A helical surface that mixes leucine and isoleucine with charged and aromatic side chains poses a double problem. A binder has to shield the nonpolar groups from water, yet leave nearby charges and backbone groups either solvated or paired. The site examined here is such a surface, on a DUF2127 domain-containing protein from a Dehalococcoidia bacterium.

Target sequence, which may be one domain of the protein: MSREALRILKAVFWAVFALDGLFSALFTYRWIRALLKLPGPEAYHLVVALFLIPPERVLRIGGTVQFLVGLINLARALGLARFPRPSARRPS

Starting design, a minibinder of 73 residues: SKEELKKLAKELEELFIKLPKLIFKLIKEYADGGGDGSPKTRAKLIKEISKITKKIIKVAYKYLEVIDEIEAA

Predicted starting complex, target first:
């Protein structure tokens, strides 16, 4: 797998991770319901159902944290791909 | 109501505690393939795991129905 393909894969992973966090924070139970209705193996549905155990407030806070972590890591993946050690920002 | 949500969340939690215990027993049945690894015992454990899984999903949908009632109010 090429270096560019690996960077794209990392960026896609973190973008999906961030979107899941955002939707959990904004929609919470509507998002969980949508995920539960998707076809998949029983293990997938069990993981989705697990998110009903914490209180709503915990789910929204957790979603917000996940969104921020996802954004930060997405920026790192894109920055590392485009701006490795920004020597251009240090005019020496 | 919030009381019903807490009851359903507790029920989910209890089922999620029970499920790994059954899975571990199933893994042990395969690992102890001597006298303890009967096909009937494995079939019974698989059925019980499936039953618990289906109950988890049913309770999850009931939880979401209660959420809908609260949001509609």
């Amino acid at each position: 797998m090429s270096r560019e393909a690996l960077r794209i894969l990392k960026a896609v992973f973190w973008a999906v991770f961030a979107l899941d966090g955002l939707f959990s924070a904004l929609f919470t139970y509507r998002w969980i319901r949508a995920l539960l209705k998707l076809p998949g193996p029983e293990a997938y549905h069990l993981v989705v159902a697990l998110f009903l155990i914490p209180p709503e407030r915990v789910l929204r806070i957790g979603g917000t944290v996940q969104f921020l972590v996802g954004l930060i890591n997405l920026a790192r993946a894109l920055g590392l791909a485009r701006f490795p050690r920004p020597s251009a920002r240090r005019p020496s | 109501s919030k009381e019903e949500l807490k009851k359903l969340a507790k029920e989910l939690e209890e089922l999620f505690i029970k499920l790994p215990k059954l899975i571990f027993k199933l893994i042990k049945e395969y690992a102890d393939g001597g006298g303890d690894g009967s096909p009937k015992t494995r079939a019974k454990l698989i059925k019980e795991i499936s039953k618990i899984t289906k109950k988890i999903i049913k309770v999850a949908y009931k939880y979401l129905e209660v959420i809908d009632e609260i949001e509609a109010a």

Nothing here has been measured: both the structures and the effects on binding are computational predictions.

At the outset, the binder's first helix sets L12, E13, F16 and L19 against the target patch formed by L46, A49, L50, L52 and I53. Its second helix runs from target E42, H45 and L46 toward Y29, R33 and L36, with a salt bridge between binder D68 and target R33. Each design is made from the working design, the best so far, and compared with it.

## Design 1: position 57

I57L has a neutral predicted effect. This second-helix residue rests against target H45 as either isoleucine or leucine, and the replacement keeps its size and nonpolar character. Binder Y61 gains a hydrogen bond to the backbone of target L36, without evident benefit. The working design keeps I57.

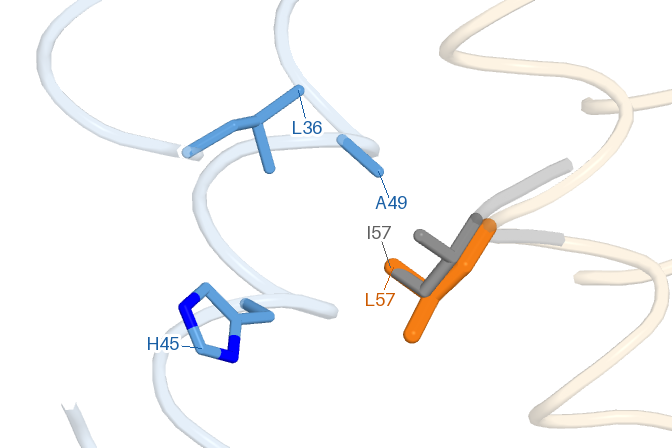
I57L beside target L36, H45 and A49, with the old side chain gray, the new one orange and target residues blue. In every panel, a dashed line is a polar contact in that particular model; the text follows the consensus of the predictions, so the two can differ.

## Design 2: position 46

With I46K in the binder's second helix, no change in affinity is expected. Neither side chain makes lasting contact with the target, which probably explains why a charge can stand in for a hydrocarbon. The replacement is not kept.

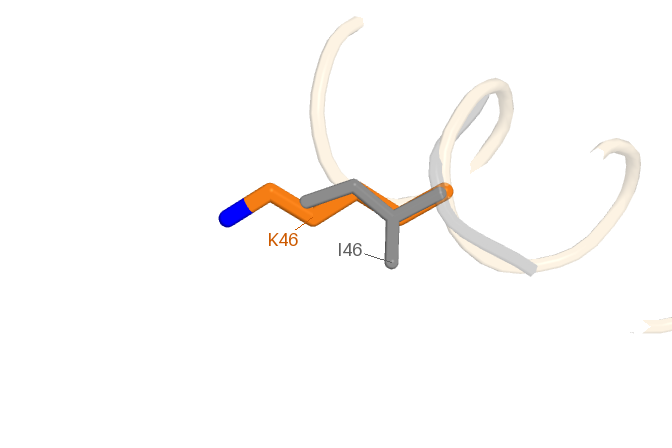
I46K, with no target residue near enough to show.

## Design 3: position 63

Y63R underperforms in silico by a wide margin. The tyrosine, on the second helix, lies against target Y29 and L52; with arginine, no reliable binding arrangement emerges. A broad, strongly hydrated guanidinium group may fit poorly there, but there are no new contacts from which to judge. Y63 stays.

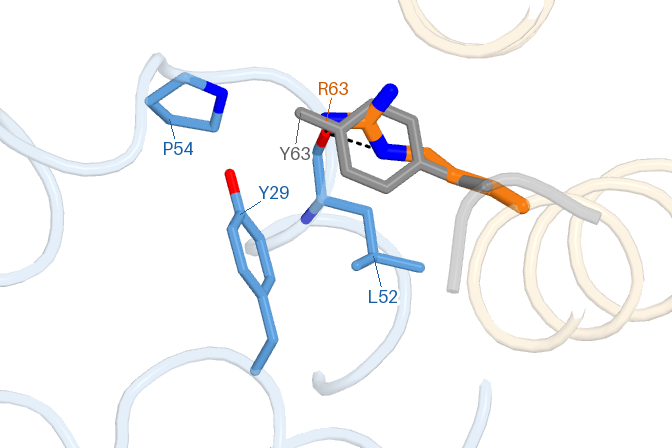
Y63R near target Y29, L52 and P54.

## Design 4: position 16

The predicted effect of F16W is negative. From the first helix, phenylalanine nestles among target L46, A49, L50 and I53, a nonpolar setting well suited to its ring. The tryptophan design cannot be placed with confidence, suggesting that the fused rings are too bulky for this space. F16 is retained.

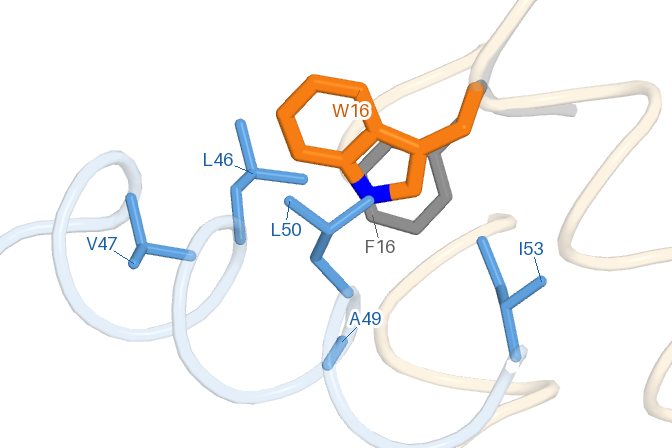
F16W among target L46, V47, A49, L50 and I53.

## Design 5: position 9

A9T is expected to enhance affinity greatly. Alanine at this first-helix position has no persistent contact with the target, whereas threonine reaches target I53. Its branched side chain plausibly extends the nonpolar cover over that isoleucine, while its hydroxyl can remain in water. This becomes the working design.

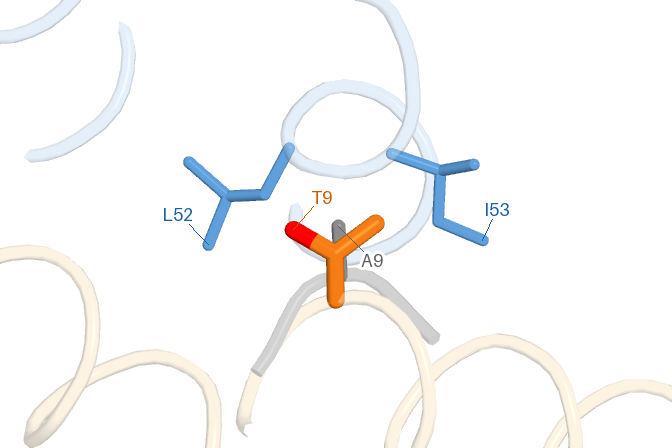
A9T next to target L52 and I53.

## Design 6: positions 2, 53 and 63

Together, K2P/T53S/Y63K outperform the working design in silico. Position 2, at the start of the first helix, stays clear of the target. On the second helix, S53 touches target E42 and L46 as threonine did. K63 trades the tyrosine's packing against target Y29 and L52 for a hydrogen bond to the L52 backbone.

Binder I57 also gains contact with target L46, while binder L12 loses target L52 and binder L19 loses target L46. Lysine's slender chain and terminal amine may suit a spot that arginine did not, although no replacement can be credited separately. All three are carried forward.

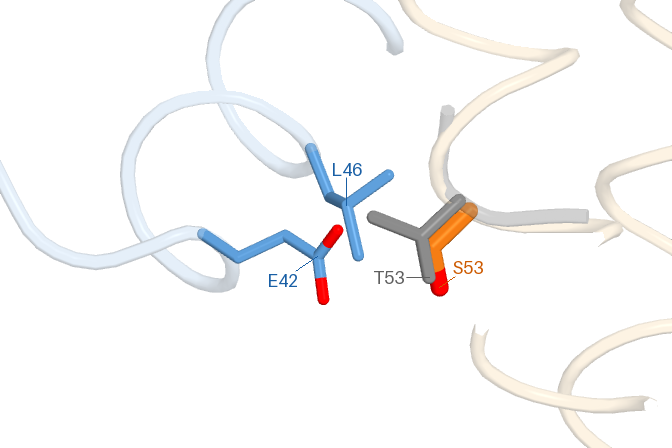
T53S beside target E42 and L46.

## Design 7: positions 38, 44 and 73

S38D/K44S/A73Q performs about as well in silico as the working design. These binder positions lie in the connecting loop, the second helix and the chain's end, and none engages the target before or after. The shift toward negative charge seems to matter little there, and the set is dropped.

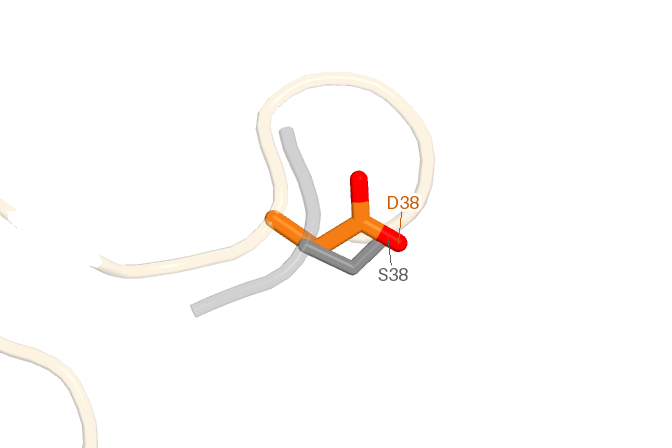
S38D, with no target residue in range.

## Design 8: position 64

For L64A, the predicted effect is strongly negative. Leucine on the second helix spans target Y29, R33 and L52, but alanine reaches only R33. The likely cost is a gap where a nonpolar side chain joined separate parts of the site.

Contacts shift elsewhere too: binder T9, F16 and S53 lose target I53, L46 and E42, respectively. New contacts from binder I57 to target E42 and binder A60 to target A49 do not compensate, nor does a salt bridge from binder E71 to target R30. L64 stays.

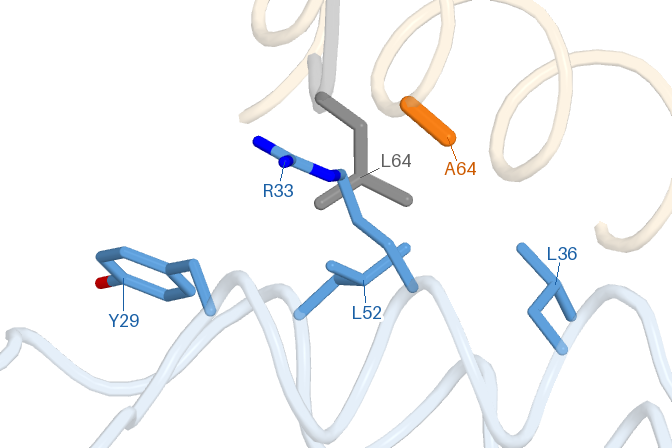
L64A facing target Y29, R33, L36 and L52.

## Design 9: positions 12, 13 and 57

L12Q/E13R/I57T is expected to reduce affinity sharply. On the first helix, Q12 and R13 both keep their predecessors' contact with target I53, and Q12 adds a hydrogen bond to the backbone of target A49. On the second, T57 only grazes target H45, L46 and A49, where isoleucine sat firmly against H45 and L46.

Binder T9 loses target I53, although binder L19 and K63 gain packing against target L46 and L52, respectively. Thinner nonpolar cover may outweigh the new hydrogen bond, but the individual effects cannot be separated. None is kept.

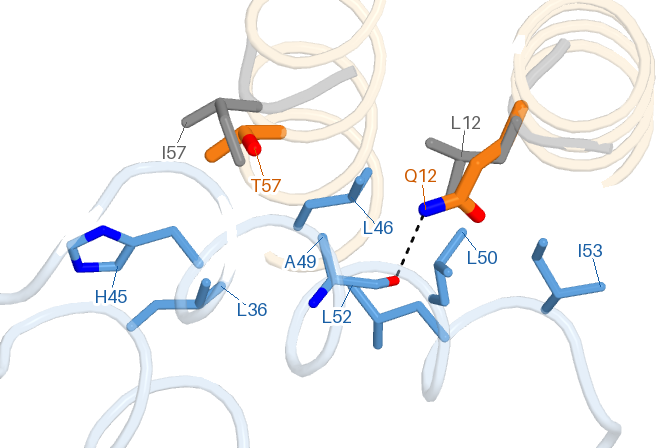
L12Q and I57T with target L36, H45, L46, A49, L50, L52 and I53.

## Design 10: positions 12, 54 and 64

L12F/K54I/L64F substantially underperforms in silico. In the working design, binder L12 meets target I53, binder K54 skims target E42, and binder L64 lies against target Y29, R33 and L52. The new design yields no dependable complex. Rigid rings may crowd spaces that fit leucine, though the cause remains unresolved, and the set is discarded.

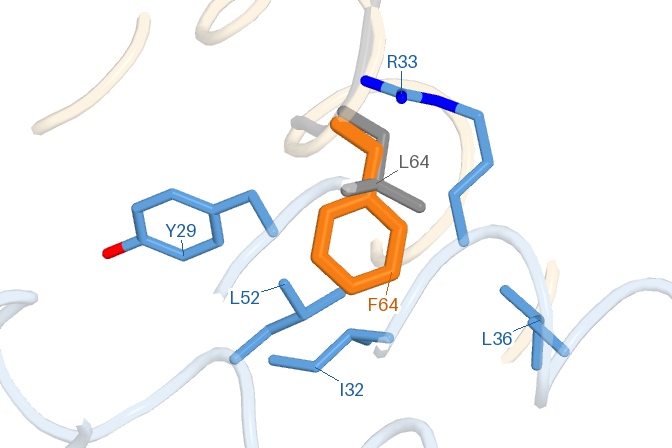
L64F, laid onto the earlier design's pose, with target Y29, I32, R33, L36 and L52.

## Design 11: position 69

E69A leaves predicted affinity essentially unchanged. Although it follows the salt-bridging D68 on the binder's second helix, this position has no stable target contact as glutamate or alanine. Its charge appears dispensable, but E69 remains in the working design.

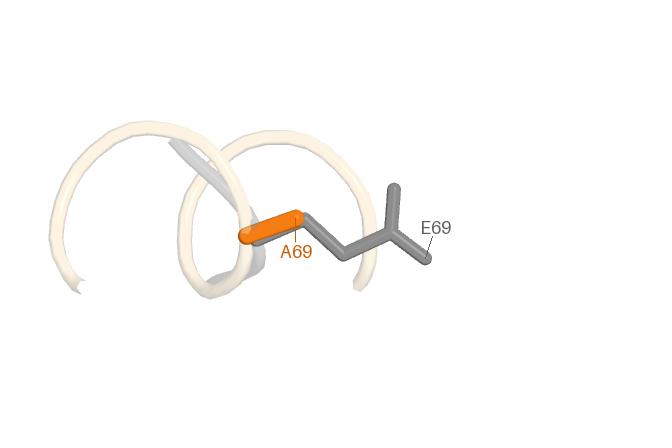
E69A, with no target residue close enough to draw.

## Design 12: position 48

The predicted effect of E48Q is negligible. Acid and amide alike sit on the second helix without engaging the target. Binder F16 loses its contact with target L46, a distant change with no clear explanation or apparent cost. The replacement is not adopted.

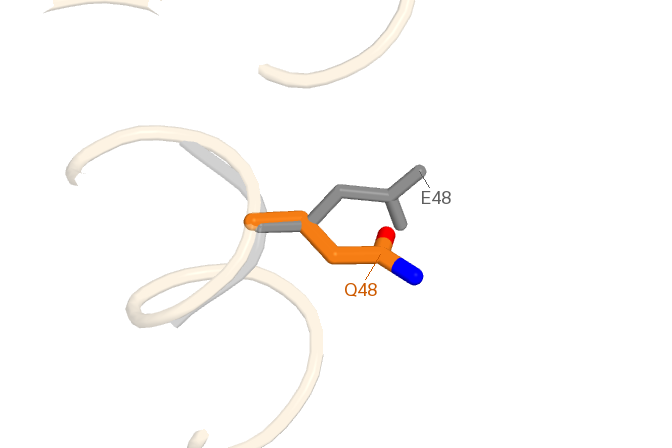
E48Q, with no target residue nearby to display.

## Design 13: positions 57, 61 and 63

A large reduction in affinity is expected from I57Y/Y61W/K63L, all on the second helix. Y57 keeps target H45 but exchanges L46 for L36. W61 spreads over target R33, L36 and K37, giving up the tyrosine's hydrogen bond to the L36 backbone. L63 rests on target L52 in place of the lysine's backbone hydrogen bond.

Binder T9 and S53 also lose target I53 and E42, respectively. The added bulk may displace the binder while removing polar anchors, though no single replacement can be blamed. The working design stands.

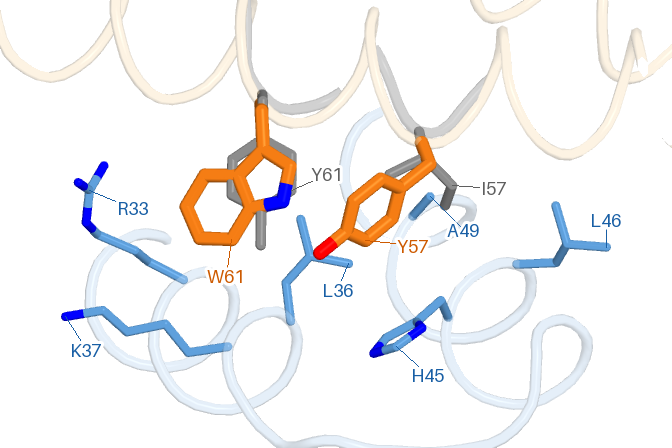
Y61W and I57Y alongside target R33, L36, K37, H45, L46 and A49.

## Design 14: position 60

In silico, A60S is on a par with the working design. Both side chains, on the second helix, only brush target L36, A49 and L52. The space seems to accept a small hydroxyl without rewarding it, and A60 is kept.

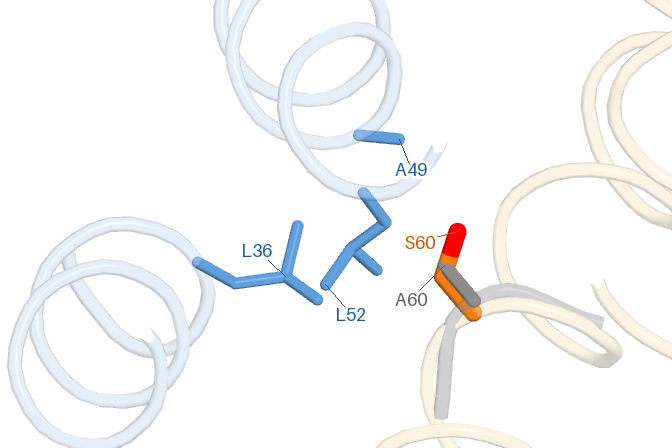
A60S near target L36, A49 and L52.

## Design 15: position 57

I57P is expected to reduce affinity. Isoleucine covers target H45 and L46, whereas proline makes only glancing contact with L46, and binder S53 loses L46 as well. Proline lacks a backbone NH, so it may distort the second helix besides offering less reach than isoleucine or leucine. I57 stays.

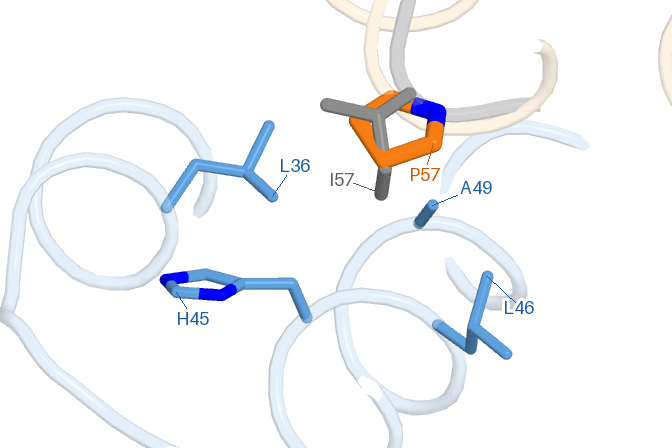
I57P opposite target L36, H45, L46 and A49.

## Design 16: positions 13, 53 and 60

The predicted effect of E13M/S53F/A60I is negative and large. Beforehand, binder E13 touches target I53, binder S53 meets target E42 and L46, and binder A60 lies just within reach of target L36, A49 and L52. Afterward, the binding arrangement is too uncertain to read. Enlarging the small inward-facing residues could push the helices off the target, but that is untested singly. None is carried forward.

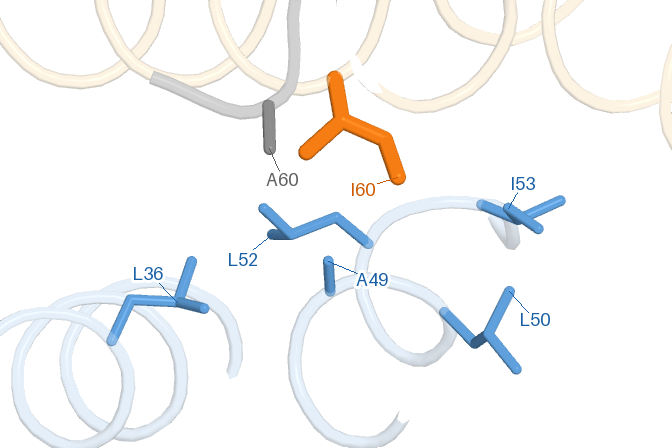
A60I amid target L36, A49, L50, L52 and I53.

## Design 17: position 16

F16Y neither outperforms nor underperforms in silico. Tyrosine preserves the ring's packing against target A49, L50 and I53, and replaces packing on L46 with hydrogen bonding to the backbone of L46 and L50. Meanwhile, binder I57 loses target L46, and binder Y61 loses its hydrogen bond to target L36. Gains and losses may cancel, with the single ring fitting where tryptophan apparently does not. F16 is retained.

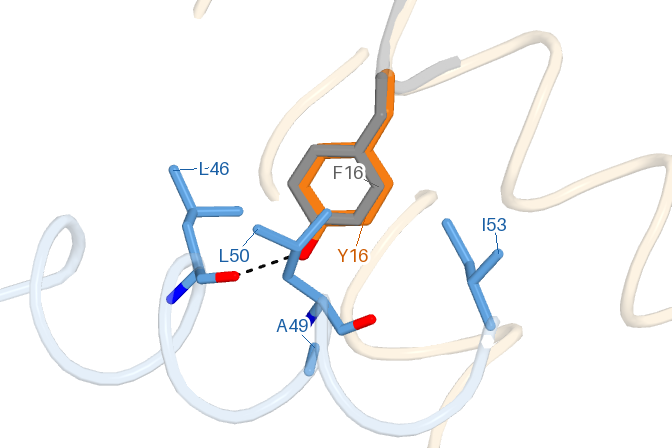
F16Y among target L46, A49, L50 and I53.

## What the target asks of a binder

The best design overall is design 6, which carries K2P/A9T/T53S/Y63K. It has a confidently modelled interface and far outperforms the start in silico.

Final sequence: SPEELKKLTKELEELFIKLPKLIFKLIKEYADGGGDGSPKTRAKLIKEISKISKKIIKVAYKKLEVIDEIEAA

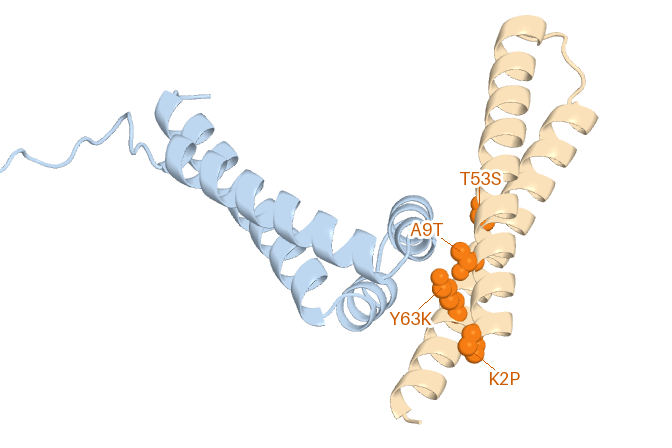
The final complex, with the target pale blue, the binder pale orange and side chains that differ from the start as orange spheres.

The predictions favor close, moderately sized nonpolar cover. On the binder's first helix, this means a single aromatic ring at 16, either phenylalanine or tyrosine, and threonine at 9, which joins L12 and E13 around target I53. On the second helix, they favor leucine at 64 across target Y29, R33 and L52, and isoleucine or leucine at 57 against target H45. Small residues appear to suit binder positions 53 and 60, while binder I56 and I67 complete the cover over target L46 and Y29.

Polar contacts accompany this packing: binder Y61 and K63 bond to the backbone of target L36 and L52, and binder D68 pairs with target R33, although their separate contributions are not established. Replacements away from the interface, tested without other changes, make little predicted difference.

The predictions disfavor tryptophan at binder position 16, proline at 57, arginine at 63 and alanine at 64. They also weigh against enlarging several interface residues at once, or trading nonpolar cover for polar groups, since added contacts help little when the existing fit is disturbed.